# Nanobody substitutions against a sea anemone SCP domain protein

The target is an SCP domain-containing protein from Nematostella vectensis.

Target sequence: MPPLKWDLGLQQAAETWVQHLHATRKLFADPNNKNMGESRYFNTSKSRKYLCVAAVDSWYFQIDKYAKRGYCSRPPYHGDYSIADFVQLMWKNTKDVGIAISGDYVVARFAPRGNIPGQVAANVNCPLLP

Starting nanobody, numbered sequentially along the chain: EVQLVESGGGLVQTGDSLRLSCAASGSGFELYTLAWFRQAPGKQRELVARVLADGSTNYADFAKVRFTISRDTAKQTVYLQMSSLRPEDTAVYYCAVRYLIRHYWGQGTQVTVSS

In silico complex, binder last:
Amino acid sequence: MPPLKWDLGLQQAAETWVQHLHATRKLFADPNNKNMGESRYFNTSKSRKYLCVAAVDSWYFQIDKYAKRGYCSRPPYHGDYSIADFVQLMWKNTKDVGIAISGDYVVARFAPRGNIPGQVAANVNCPLLP
Amino acid sequence: EVQLVESGGGLVQTGDSLRLSCAASGSGFELYTLAWFRQAPGKQRELVARVLADGSTNYADFAKVRFTISRDTAKQTVYLQMSSLRPEDTAVYYCAVRYLIRHYWGQGTQVTVSS
């Protein structure tokens, strides 16, 4: 997996949306997002100490469903909602990321966006990661 | 960068217990996902157990009853307590760390279980 670079524009876009999720107390996709990858997380733990790590872990561990469905050997046409965050996180062509936190909410934005139908096989390999 | 040093492997008999240790260098240990993997001859490397920063754990099916993963933040060390060892547990055991999307591996420690 190539290293992602921090992008201030993506971080600002994430900040705008995460503030909205926090204010409305609801976890949902930004309906005005046309061109960025987006992952969202809500913390149910009593502690916010590990919030960013917990968010990334929650997205990465969708690999368990991805692998159970046999997708490591036969990648799907498209990642559904239950694996889409893993697919985006591992997307080879994505170069940039920005993450923002508001309250118990975390939003990440990615560019170029991943999980493009028909392109999963070229962009996602199952890593042997802890 | 994180460096990992495993210890505690060796030759034991069927039914024995063994405790593997892995010392991690680097800042941010409390944020790491810590894991043990193993690789038997002719087989692919496979997850044994992991523990996340929040303390939650995952075990492979073969490990759920007989193995326990734990961490000691003060010593920056992760442990694998193995009990009721069987010849099929013979493998090189690897300590592994993930921090966000970065990952690191130890050199491995050999565990050999004789019948």

Every structure and outcome here is computed, with no binding measurements behind it.

## R50L

If the R50L variant were made, would it lose grip on the target? Yes, its predicted grip loosens. In the starting design, R50 in the binder's CDR2 rests against target F61 and P130. With leucine there, the complex has no reliable predicted arrangement, so there are no new contacts to compare. Leucine may lack the reach and polar tip that this spot needs. The starting design remains the template, the best so far and the base for the next variant.

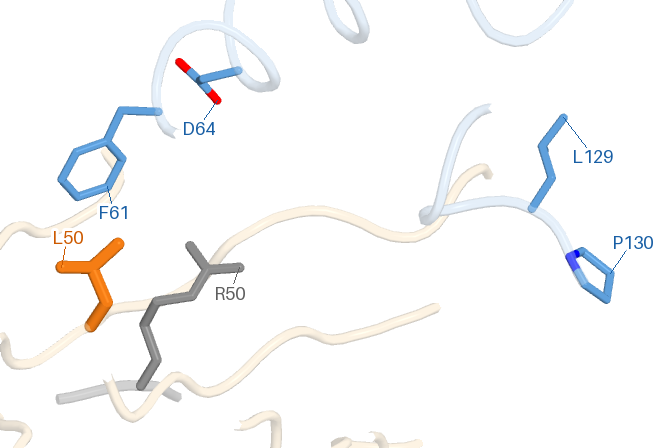
R50L near target F61, D64, L129 and P130, with the old side chain in gray, the new one in orange and target residues in blue. Only one of the repeated predictions is pictured each time, with dashes for its possible hydrogen bonds; the text goes by what most predictions agree on, which may be fewer bonds.

## L52T, V97F and H103P

Would dropping the combination of L52T, V97F and H103P from the panel mean missing a better binder? Yes, it is predicted to bind better, and it becomes the template.

Each position keeps its partner. Binder T52 in CDR2 still lies against target F61, while in CDR3, F97 only grazes target P130 and P103 sits on target L129. Nearby, binder T33 picks up a contact with target P130 as binder R50 gives one up. Proline might stiffen CDR3, but the contacts offer no clear explanation, and no single substitution can take the credit.

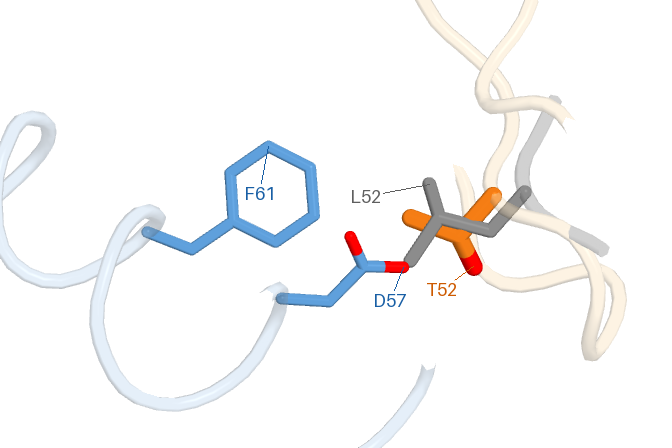
L52T beside target D57 and F61.

## R50W

What does R50W do to binding? Predicted binding becomes much weaker, and the template stays. In this template, binder R50 both leans on target F61 and forms a salt bridge with target D64. Tryptophan keeps the F61 contact but has no charge to offer D64.

The nanobody also shifts on the target. Binder T33 gains a hydrogen bond to target D57, but binder L31 leaves target V53, and binder T33 and A35 leave target P130. The lost charge and added bulk probably both contribute.

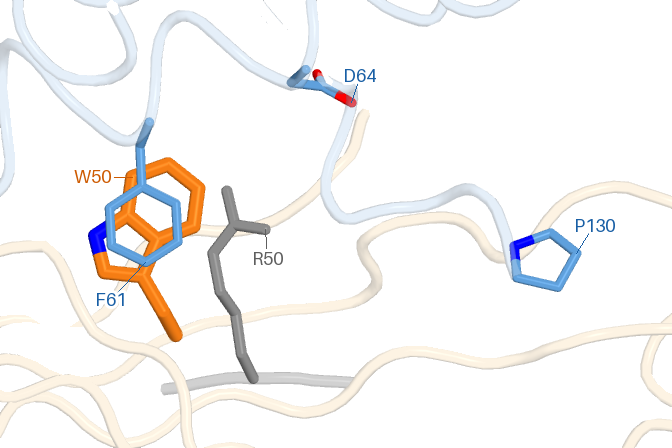
R50W with target F61, D64 and P130.

## F97K

Does F97K leave affinity intact? Yes, predicted affinity is about the same, so the template is unchanged. Phenylalanine and lysine at this CDR3 position both just brush target P130. If an aromatic ring can give way to a positive charge with so little effect, the side chain probably does little at the interface.

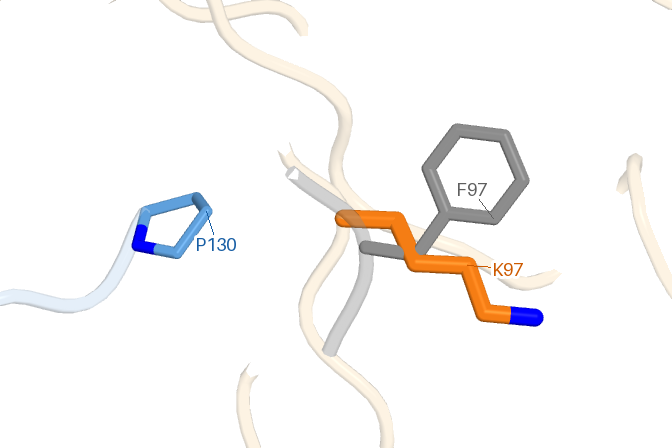
F97K near target P130.

## Y32W

Would a Y32W variant lose its hold on the target? No, its modelled hold is about the same, and it is not carried forward. Neither aromatic residue at this CDR1 position makes lasting contact with the target in these models. Its neighbour, binder L31, loses contact with target V53, apparently at little cost.

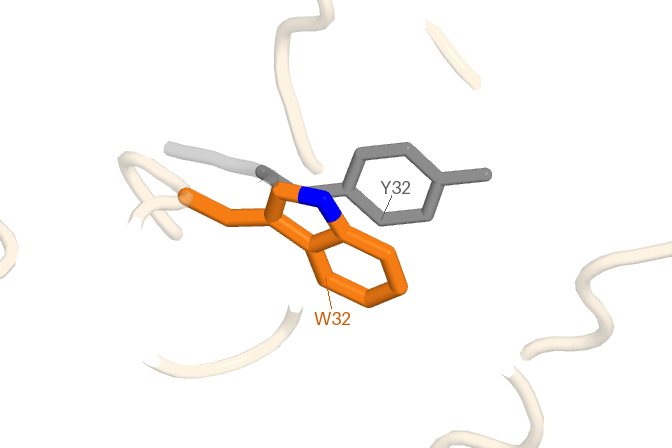
Y32W, with no target residue close enough to be drawn.

## L100M

Would leaving out L100M mean passing up a better binder? No, it is expected to bind about as well as the template, which stays. Binder L100 in CDR3 lies against V53 and V56 on a target helix. Methionine keeps both contacts and also reaches target C52. One aliphatic hydrophobic side chain seems to serve as well as the other on this patch.

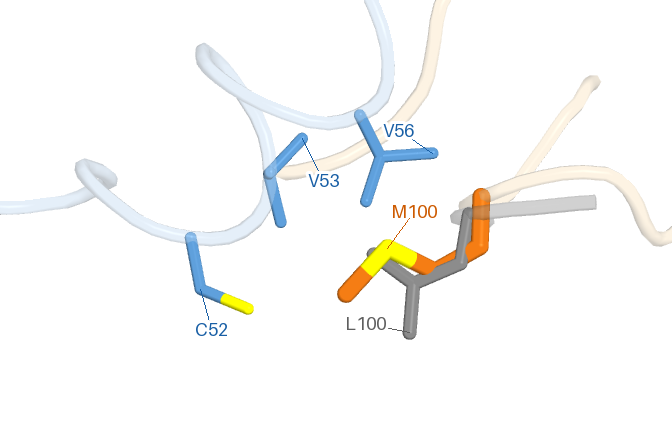
L100M against target C52, V53 and V56.

## L31Q, T52N and N58Y

What is the consequence of combining L31Q, T52N and N58Y? Predicted binding weakens, and none of them is kept.

In CDR1, binder L31 touches target Y50 and V53, whereas the more polar glutamine keeps only Y50. In CDR2, N52 stays against target F61, and Y58 loses the faint contact that asparagine had with target D64. Elsewhere, binder E30 gains a hydrogen bond to target Y50 and binder R98 meets target F61, while framework residue F37 loses target L128. Poorer hydrophobic packing may be responsible, but the effect cannot be pinned on one substitution.

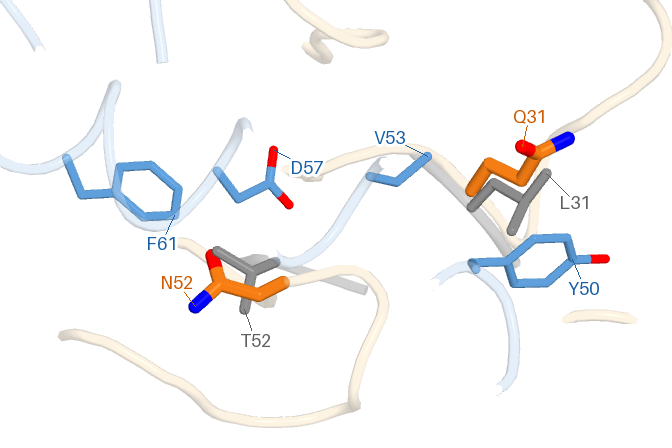
L31Q and T52N with target Y50, V53, D57 and F61.

## L100F

Is affinity unchanged by L100F? No, predicted affinity rises sharply, and this variant becomes the template.

Binder L100 lay on target V53 and V56. Phenylalanine keeps V56, lets go of V53 and reaches target L4, L89 and V97, which come from a loop, another helix and a strand. The large, flat ring appears to fill a hydrophobic pocket that leucine and methionine only skirt, and burying such a surface is generally favorable.

The binder's CDR1 settles differently too. L31 trades target V53 for target K49, Y32 takes over V53, and T33 forms a hydrogen bond with target D57. Binder T33 and A35 lose contact with target P130.

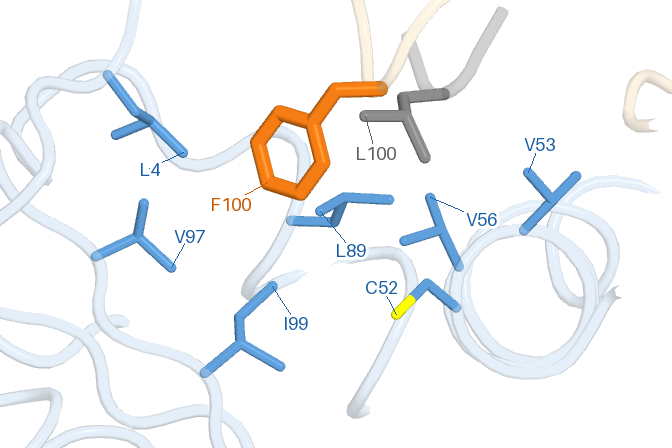
L100F among target L4, V53, V56, L89 and V97.

## D54E

Would the nanobody's grip loosen with D54E? No, the computed grip tightens, and E54 joins the template. Aspartate at this CDR2 position has no consistent contact with the target. Glutamate forms a hydrogen bond with target S45 and lies against target Y50, both in loop regions. The charge is the same, so the gain probably comes from the extra methylene, which lets the side chain span the gap.

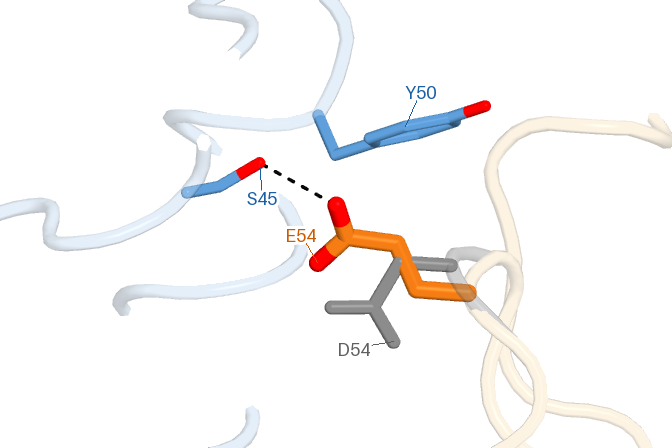
D54E with target S45 and Y50.

## R102E

If R102E were cut from the panel, would a better binder be lost? No, predicted binding is about level, so the template keeps R102. Arginine and glutamate at this CDR3 position both merely skim target P3 and L129. Tolerance of a full charge reversal suggests a side chain that mostly faces solvent.

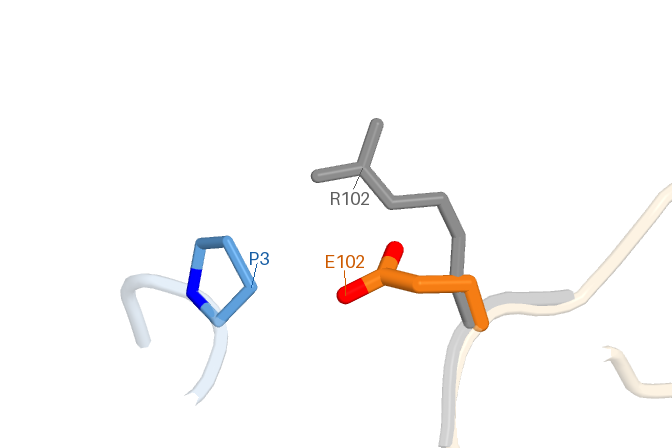
R102E near target P3.

## R50F

How does R50F affect binding? It is predicted to become far weaker, and the template stands. Phenylalanine might seem a natural partner for target F61, but it cannot reproduce the salt bridge from binder R50 to target D64. The variant yields no dependable binding arrangement. As with leucine and tryptophan, hydrophobic surface seems a poor replacement for arginine here.

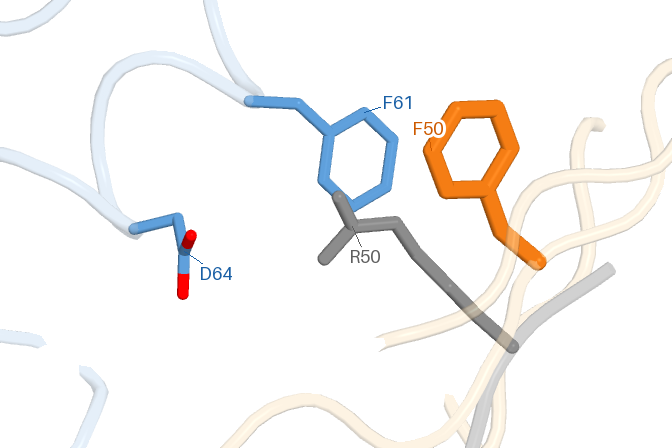
R50F beside target F61 and D64.

## N58E

Does affinity stay the same with N58E? No, modelled affinity drops steeply, and N58 is retained. In the current template, this CDR2 asparagine forms a hydrogen bond with target D64. Glutamate replaces that bond with a negative charge close to the aspartate, and repulsion is the likely problem.

The changes extend to the binder's CDR3, where A96 loses target P130, F100 loses target V97 and I101 loses target L4. A new contact between binder T52 and target F61 does not make up for them.

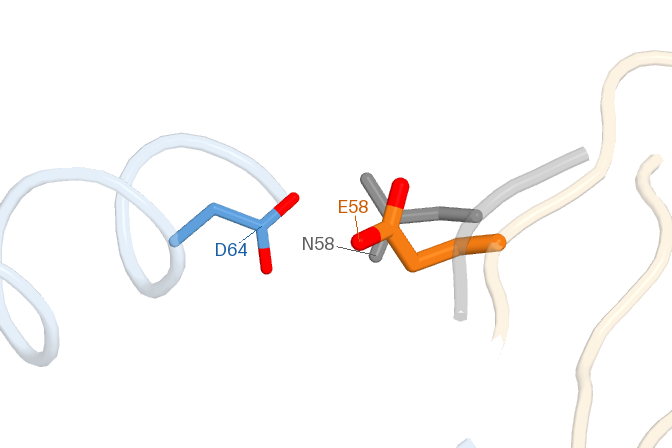
N58E next to target D64.

## R50K

If R50K were made, would it hold the target less firmly? Yes, the predicted hold is much looser, so the template keeps arginine. Lysine preserves the salt bridge with target D64 but no longer lies against target F61. Binder T52 now touches F61, while the binder's CDR1 loses its contacts from L31 to target K49, Y32 to target V53 and T33 to target D57.

Charge alone therefore seems insufficient. Arginine's flat guanidinium group can rest against an aromatic ring while pairing with a carboxylate, which may explain why none of its replacements matches it.

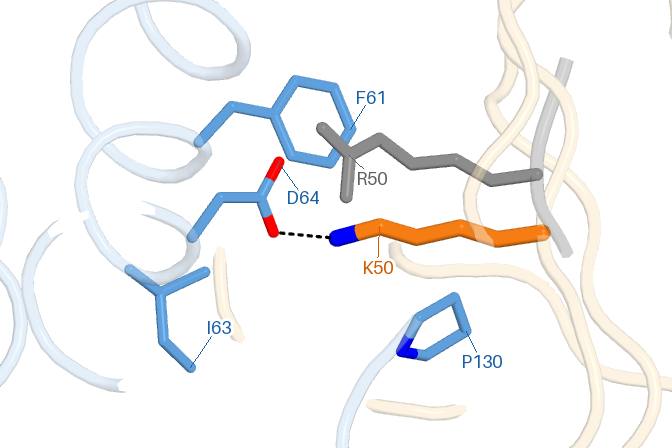
R50K with target F61, I63, D64 and P130.

## E54G, F100L and P103E

Would skipping the variant with E54G, F100L and P103E mean overlooking a better binder? No, its predicted binding is far poorer, and the template is unchanged.

Binder G54 has no side chain to reach target S45 or Y50. Binder L100 returns to target V53 and V56, giving up target L4, L89 and V97, while binder E103 still touches target L129. The CDR1 contacts that arrived with F100 disappear, and binder L31 goes back to target V53. Since E54 and F100 each helped when introduced alone, their removal probably explains much of the decline. The effect of P103E cannot be separated out.

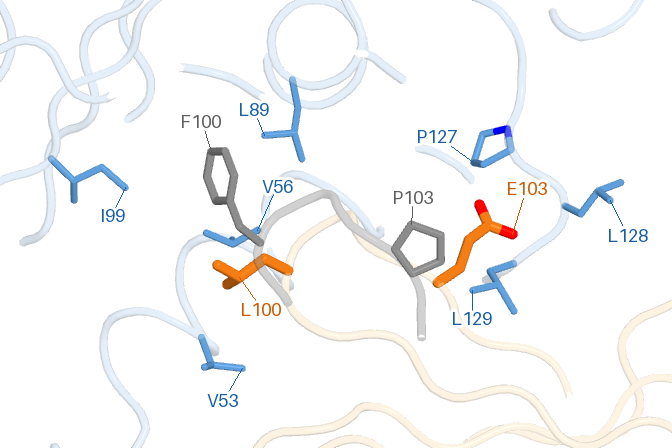
F100L and P103E with target V53, V56, L89, L128 and L129.

## R50L, R98K and R102F

What happens to binding with R50L, R98K and R102F together? Computed binding becomes much weaker, and the variant is set aside. No trustworthy arrangement of the complex emerges, so only the old contacts can be read.

Binder R50 engages target F61 and D64. Binder R98 in CDR3 forms a salt bridge with target D57 and lies against target Y60, L129 and P130, whereas binder R102 is peripheral. R50L alone already unsettled the starting design, so this result says little about the other substitutions.

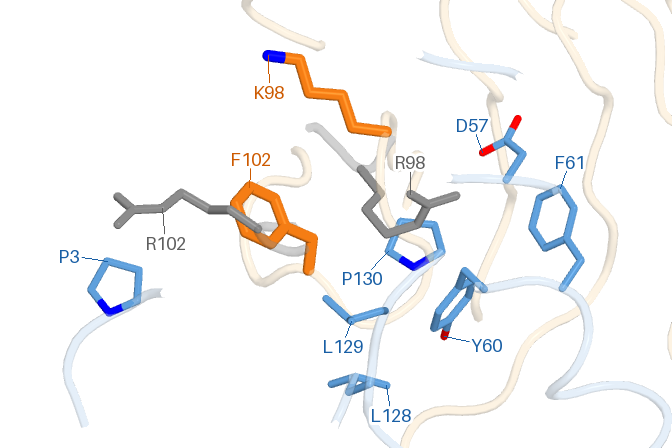
R98K and R102F, laid onto the template's pose, with target P3, D57, Y60, L129 and P130.

## The best design

The best design carries L52T, D54E, V97F, L100F and H103P. It is predicted to bind far better than the starting nanobody, with a confidently modelled interface.

Final sequence: EVQLVESGGGLVQTGDSLRLSCAASGSGFELYTLAWFRQAPGKQRELVARVTAEGSTNYADFAKVRFTISRDTAKQTVYLQMSSLRPEDTAVYYCAFRYFIRPYWGQGTQVTVSS

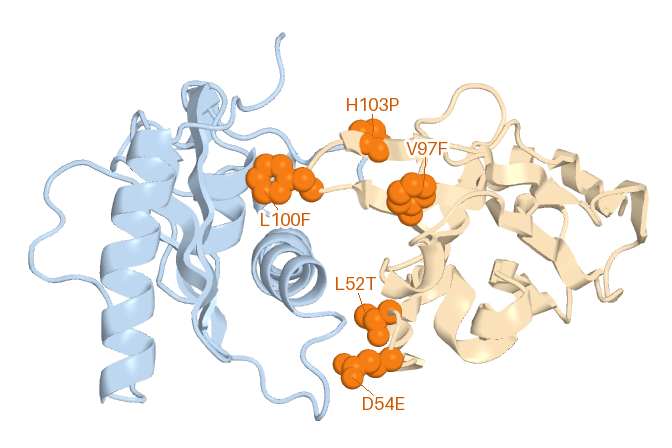
The whole final complex, with the target in pale blue, the binder in pale orange and the side chains that differ from the start as orange spheres.

## What this target wants from a binder

The predictions favor an aromatic ring at binder position 100, where phenylalanine meets target L4, V56, L89 and V97. Binder I101 extends that hydrophobic contact to target M90. At binder position 54, they favor glutamate, long enough to reach target S45 and Y50.

Along the target helix bearing D57, Y60, F61 and D64, the models favor side chains that complement acidic and aromatic residues: arginine at binder position 50 and a neutral hydrogen-bond donor such as asparagine at 58. Binder R98 and T33 engage target D57, though neither was tested alone. The same caveat applies to binder F37, R45, P103 and W105, which cover the target's L128 to P130 tail.

Binder positions 97 and 102 look tolerant, and position 32 accepted another aromatic residue in an earlier template. The predictions argue against replacing binder R50, even with lysine, placing a negative charge beside target D64, or shortening the side chains at binder positions 54 and 100.